Reshaping a miniprotein binder for a MarR family regulator

An arginine stands beside a patch of valine and leucine on one helix of the target, offering a binder both a positive charge and a greasy stalk. The target is a DNA-binding MarR family transcriptional regulator from Actinomycetes, and the binder has 79 residues in four helices.

Target: MRASRAFSAIIAASVAEAGDAVSPPQLRALVLIATWPEVNAVTIASALGLHPSSATRLCDRLVESGLVERAESPSDRRRVVLTLTDDGVALVGSVMGHRRAALVDILGRMSASDVEMLTAALTAFTDAAEEPHEGVSVAPW

Starting binder: SKLLKLLIFLSIIKVALSGGGDLEAIKKDFKILAKATKNKFLKEIFEEIIKELETSPDEEEVKFRAFAALNFAFEQENQ

The predicted pose of the binder on its target:
Amino acid sequence: MRASRAFSAIIAASVAEAGDAVSPPQLRALVLIATWPEVNAVTIASALGLHPSSATRLCDRLVESGLVERAESPSDRRRVVLTLTDDGVALVGSVMGHRRAALVDILGRMSASDVEMLTAALTAFTDAAEEPHEGVSVAPW
Amino acid sequence: SKLLKLLIFLSIIKVALSGGGDLEAIKKDFKILAKATKNKFLKEIFEEIIKELETSPDEEEVKFRAFAALNFAFEQENQ
Repeated sequence: MRASRAFSAIIAASVAEAGDAVSPPQLRALVLIATWPEVNAVTIASALGLHPSSATRLCDRLVESGLVERAESPSDRRRVVLTLTDDGVALVGSVMGHRRAALVDILGRMSASDVEMLTAALTAFTDAAEEPHEGVSVAPW
Repeated sequence: SKLLKLLIFLSIIKVALSGGGDLEAIKKDFKILAKATKNKFLKEIFEEIIKELETSPDEEEVKFRAFAALNFAFEQENQ
């Protein structure tokens, strides 16, 4: 509980530092474009919960700012997709790099054995979830 | 959900600290996340990262994209 709040604070700081260049929804859109194979304004509207007109204006602003460009879909030349420019890649990289560095700094103040316990717990959970086993909880996620 | 957000957070830590040869462990984590999320967009993002972990020749780039995807998912679960 409290550990996830610490990471939420790191995220908020990185958003605030990027705020001179992009708004929070613009940053969210840039990260989506960086991680999804073919993004258009419809994808952004759906993923971010924006009205279609708001998503279109957001995309137009990102293109105008030089962070995003429109290109033909590699899979369908009639379709237009959004891609990050070199400046867009650099901005996302800077934000993610800042978050990683802040997180690693906090982890570095912990003992090595405590950090190992955090990562081992996730590994143990994922290993258990792969085992074929009867009686596993029927509760959906 | 609190459980999904915790799993995402632990995955963020694991990717942030990952070294060479950790891609299989990261892939296992993403498979669990893809099954756990009820968010259709997050499921598709996680599945795309799994494909990249299996096929990409650039370990550093796929880890960066994995970190970015987990950050996106963490923020979605804050709502």

Nothing here is measured: the structures are predicted, and each effect on binding reflects how a model judges the interface.

That arginine is target R28. Swaps always change binder residues, and the partners they touch belong to the target. Each design is built on and compared with the working design, the best so far. Swaps come in groups, so explanations for any single one are inferences.

We begin with I32H, N71W and E75Y. I32 rests on target T126 and A129, N71 touches F7 and M96 and hydrogen-bonds to R99, and E75 lies on I11 while forming salt bridges with R28 and R99. The result is a large predicted loss. H32 adds hydrogen bonds and W71 spreads across the hydrophobic surface, but neither W71 nor Y75 bonds to R99. Removing a negative charge from between arginines probably outweighs the added packing.

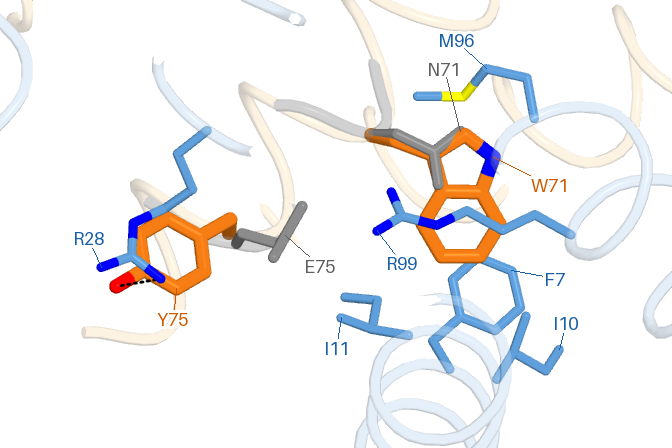
N71W and E75Y near target F7, I11, R28, M96 and R99, with old side chains gray, new ones orange and target residues blue. Only one of the repeated predictions is pictured each time, with dashes for its possible hydrogen bonds; the description keeps to bonds found in a majority of the models.

The next design combines F9I, F64W and R65A. F9 covers target A3 and F7, F64 lies across V92, G93 and M96, and R65 bonds to the A34 backbone. The modelled interface deteriorates sharply. I9 leaves F7, W64 keeps only M96, and A65 loses the bond. Both phenylalanines seem to fit their patches better than these replacements.

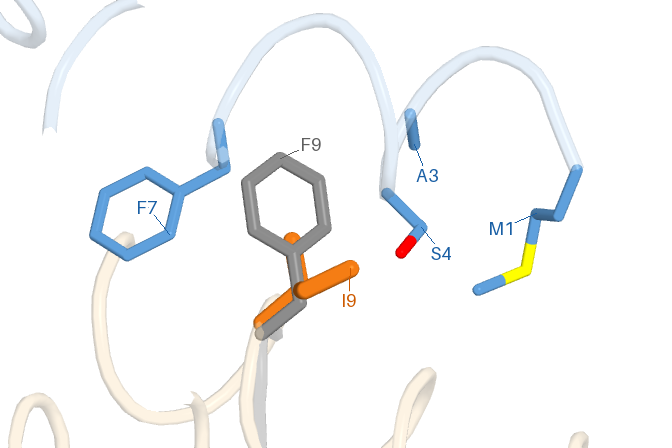
F9I beside target M1, A3, S4 and F7.

Now take L10F, F41I and E48S. L10 touches target L122, F41 meets W36, S46 and A47, and E48 leans on P37. This is a predicted gain, and all three swaps enter the working design. I41 and S48 keep the old partners, while F10 reaches F125 as well as L122. Fuller coverage of that hydrophobic face is a plausible cause.

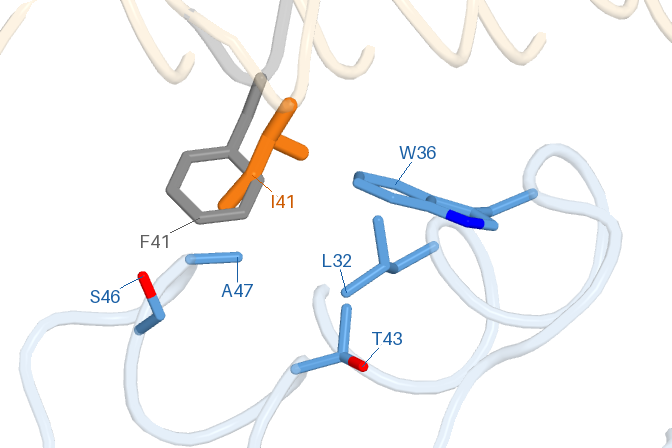
F41I among target L32, W36, T43, S46 and A47.

I41K, F72L and Q79R follow. I41 sits against target W36, S46 and A47, F72 against R28, V31 and L32, and Q79 just grazes R28. The design is expected to be a much weaker binder. L72 no longer reaches V31, K41 brings charge beside W36, and R79 finds no lasting partner. Leucine may be too small to replace the ring.

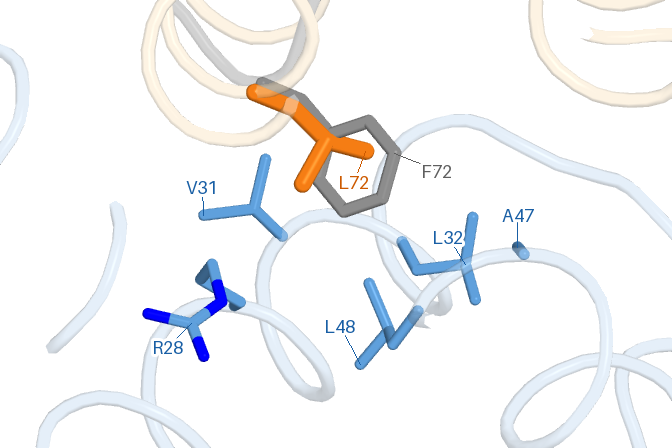
F72L near target R28, V31, L32, A47 and L48.

Another design carries F9M, I45V, N71Q and Q76S. F9 covers target A3, S4 and F7, and I45 touches L32 and W36. N71 bonds to R99, and Q76 to R28 and the A47 backbone. Together the swaps are predicted to be harmful. M9 and Q71 keep their partners, but V45 loses L32 and S76 loses A47, suggesting that the shorter side chains fall short.

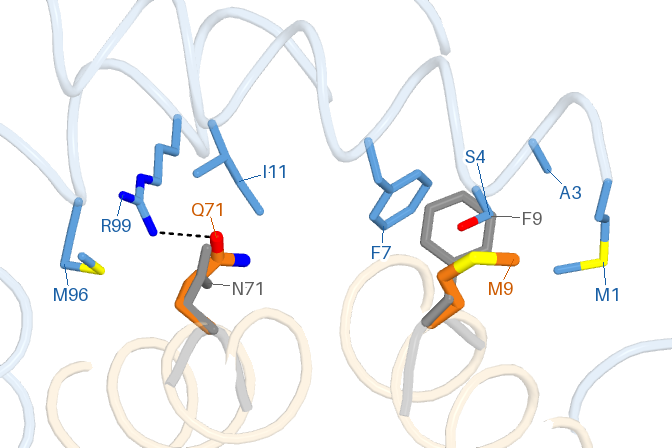
F9M and N71Q with target A3, S4, F7, M96 and R99.

Consider A16V, R65T and F72Y. A16 has a backbone hydrogen bond with target R100, R65 bonds to the A34 backbone, and F72 lies on R28, V31 and L32. The group is predicted to be harmless but no real help, so the working design stays. V16 gains L103, V104 and L107, Y72 keeps the ring's contacts, and T65 gives up its bond. Gains and losses may cancel.

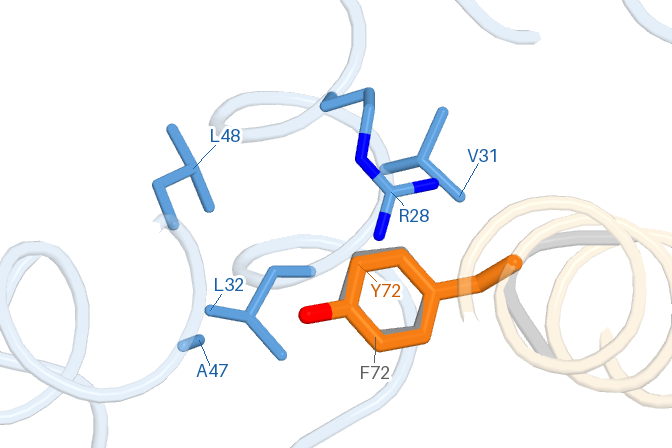
F72Y against target R28, V31, L32, A47 and L48.

F67L, F72L, F74M and E75H all alter the fourth helix. F67 rests on target M96, R99 and R100, F72 on R28, V31 and L32, and F74 on S4, F7 and I11, while E75 pairs with R28 and R99. The predicted loss is severe, and the model cannot place the binder reliably. Removing these rings and the charge together probably strips away too much anchoring.

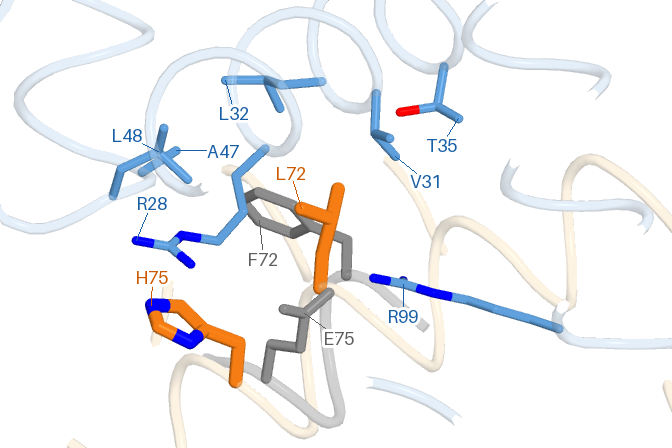
F72L and E75H near target R28, V31, L32 and R99.

Next come F9N, I32A, F64L and F67W. F9 covers target A3, S4 and F7, I32 touches T126 and E130, F64 spans V92, G93 and M96, and F67 meets M96, R99 and R100. The modelled interface deteriorates. N9 bonds to S8 but leaves F7, A32 loses T126, L64 loses V92, and W67 bonds to the M96 backbone but leaves R99. New hydrogen bonds apparently do not repay the lost packing.

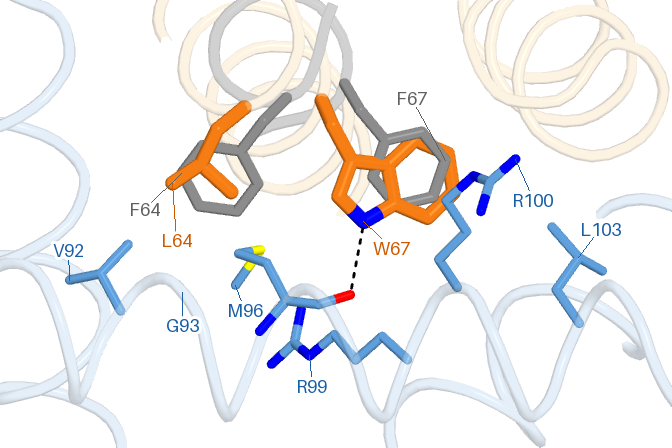
F67W and F64L over target V92, G93, M96, R99 and R100.

The following design makes F10E, F64A, A69L and E75T. F10 lies on target L122 and F125, F64 on V92, G93 and M96, and A69 on T35, while E75 pairs with R28 and R99. A far weaker binder is expected. E10 bonds to T123 but abandons F125, A64 loses its hold, L69 only brushes the surface, and T75 forms no salt bridge. Hydrophobic cover and charge pairing likely both suffer.

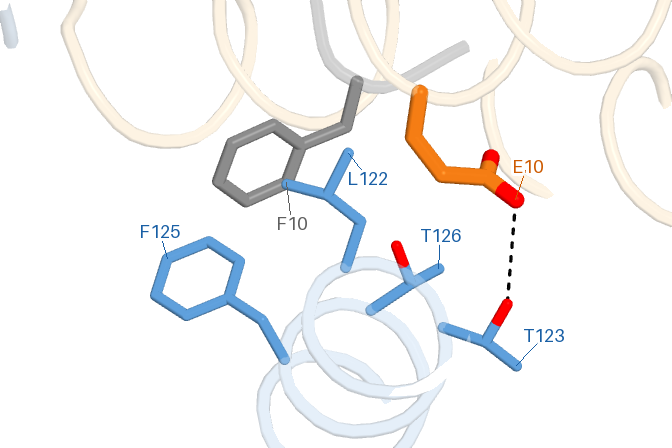
F10E beside target L122, T123, F125 and T126.

Now try A16V, L17I, F72Y and Q76E. A16 has its backbone bond with target R100, L17 touches L107 and V115, F72 lies on R28, V31 and L32, and Q76 bonds to R28 and the A47 backbone. The modelled interface improves, and this becomes the working design. V16 meets L103, V104 and L107, I17 and Y72 keep the old partners, and E76 forms a salt bridge with R28. A16V and F72Y made no net difference alongside R65T, so the new charge pair is an attractive explanation, though L17I or keeping R65 could also matter.

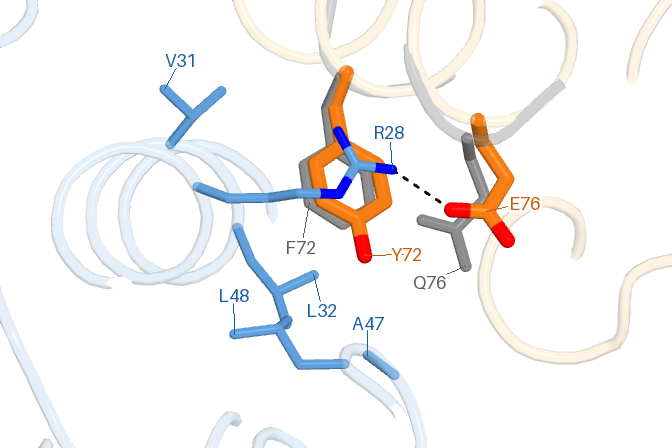
F72Y and Q76E around target R28, V31, L32, A47 and L48.

F9M, F10L, I32A and E76D are tried together. F9 covers target A3, S4 and F7, F10 touches L122 and F125, I32 meets T126 and E130, and E76 pairs with R28. The outcome is a predicted loss. M9 and D76 preserve their contacts, but L10 loses F125 and A32 has no consistent partner. Thinner packing along the target's last helix is the likeliest reason.

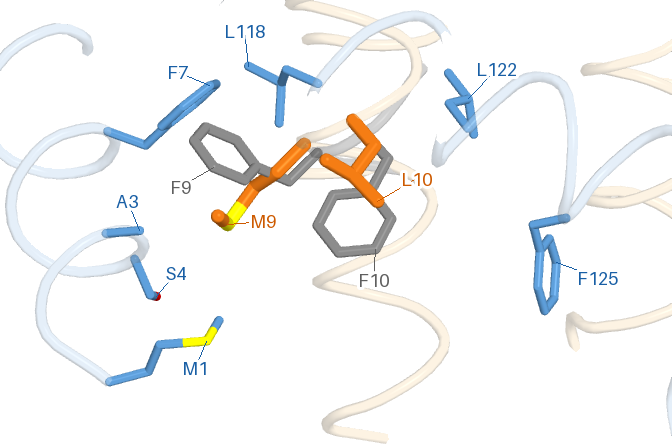
F9M and F10L with target A3, S4, F7, L122 and F125.

Then come F9R, K14E, I32K and E76D. F9 sits on target A3, S4 and F7, K14 on T119 and L122, and I32 on T126 and E130, with E76 paired to R28. The set is predicted to be very harmful. K32 gains a salt bridge with D127 and D76 keeps its own, but R9 and E14 lose touch with the target. Arginine probably suits the F7 patch poorly, and glutamate lacks lysine's long nonpolar stalk.

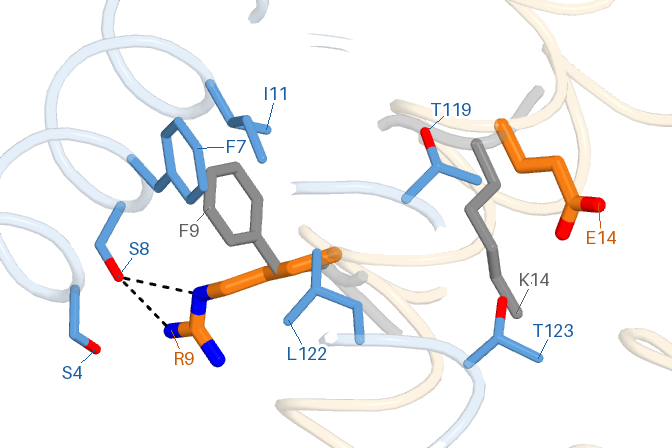
F9R and K14E near target S4, F7, T119 and L122.

Another group is V16S, R65K and E75T. V16 nestles among target L103, V104 and L107, R65 now bonds to the T35 backbone, and E75 touches I11 and pairs with R99. This is expected to be a weaker binder. S16 retains only L103, K65 loses the bond, and T75 keeps I11 without the salt bridge. Any of these losses could contribute.

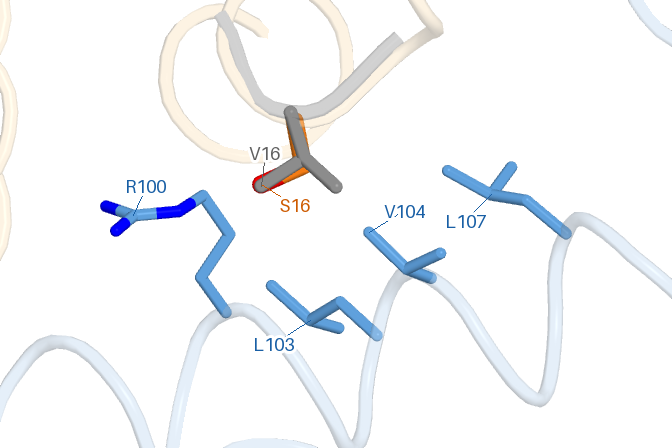
V16S facing target R100, L103, V104 and L107.

We turn to V16Y, F67Y and Y72E. V16 contacts target L103, V104 and L107, F67 lies on M96 and R100, and Y72 covers R28, V31 and L32. The modelled interface deteriorates badly, leaving no trustworthy binding position. Without contacts to inspect, we can only suspect that tyrosine crowds position 16 and that glutamate cannot cover the greasy patch at 72.

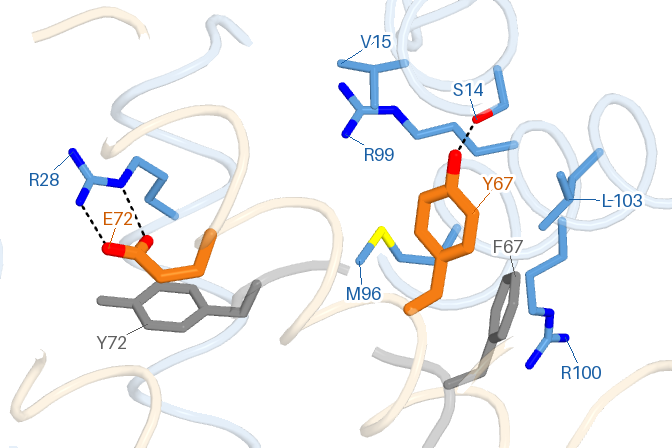
F67Y and Y72E near target R28, M96, R99 and R100.

E44D, R65Q, Y72R and Q79G form the next design. E44 leans on target W36, R65 bonds to the T35 backbone, Y72 covers R28, V31 and L32, and Q79 skims R28. A large loss is predicted, and the binder's placement is again uncertain. R72 would both remove the ring and put a positive charge beside target R28, a plausible source of repulsion.

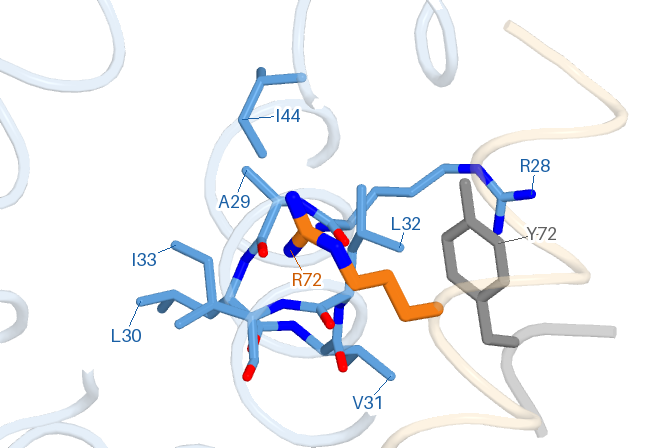
Y72R, laid onto the working design's pose, near target R28, V31 and L32.

Now consider F9Y, K14E and V16F. F9 covers target A3, S4 and F7, K14 touches T119 and L122, and V16 meets L103, V104 and L107. The design is expected to bind much more weakly. Y9 makes no stable contact, E14 hardly reaches L122, and F16 has only a backbone bond with R100. A ring at 16 seems too bulky to sit where valine does.

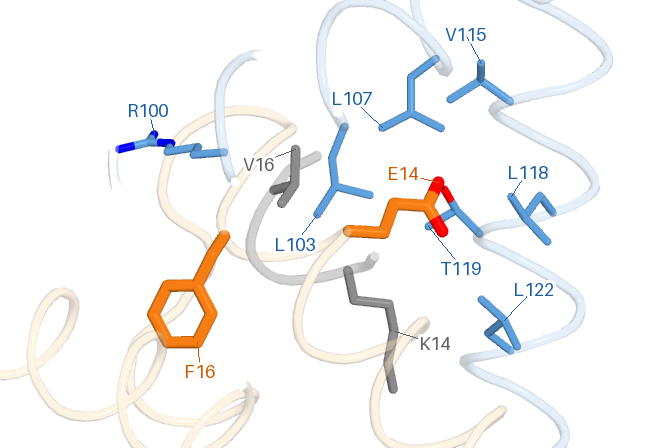
K14E and V16F near target R100, L103, L107, T119 and L122.

The swaps K2M, L7M and I17F lie in the first helix. K2 has no regular partner, L7 touches target F125, T126 and A129, and I17 meets L107 and V115. They bring a predicted loss. M2 stays unengaged, M7 keeps only F125, and F17 trades L107 for T119. The branched side chains appear to fit this face better.

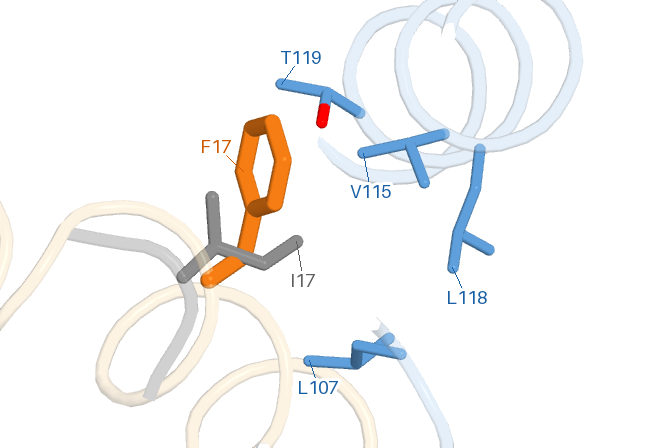
I17F among target L107, V115, L118 and T119.

The best design overall carries L10F, F41I and E48S from the first gain, plus A16V, L17I, F72Y and Q76E from the second. Its modelled interface is confident and improves on the start.

Final binder: SKLLKLLIFFSIIKVVISGGGDLEAIKKDFKILAKATKNKILKEIFESIIKELETSPDEEEVKFRAFAALNYAFEEENQ

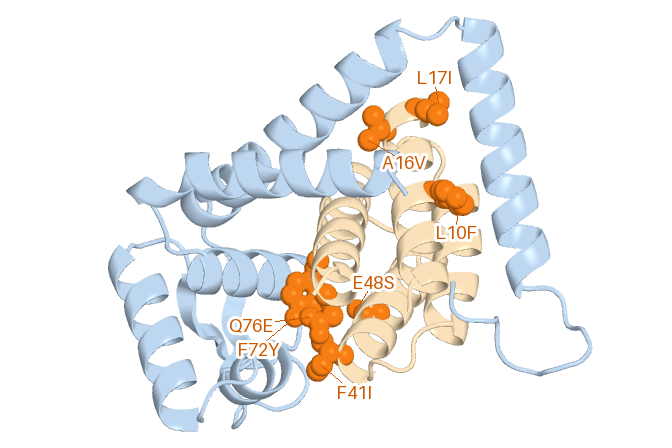
The final complex, with the target pale blue, the binder pale orange and side chains that differ from the start as orange spheres.

For this target, the predictions favor broad hydrophobic contact from the binder's first and fourth helices. In the first, they favor phenylalanine at 9 against target F7 and at 10 against L122 and F125, branched side chains at 7, 13, 16 and 17, and lysine at 14. Isoleucines at 32, 41 and 45 support the edges, near target T126 and W36.

In the fourth helix, they favor phenylalanines at 64, 67 and 74, phenylalanine or tyrosine at 72 over target R28, V31 and L32, and glutamates at 75 and 76 to meet R99 and R28. They disfavor charge at 9, 10 or 72, bulky rings at 16 or 17, removing the acid at 75, and trading hydrophobic packing for extra polar bonds. These preferences come from grouped swaps, and whether any design really binds is unknown.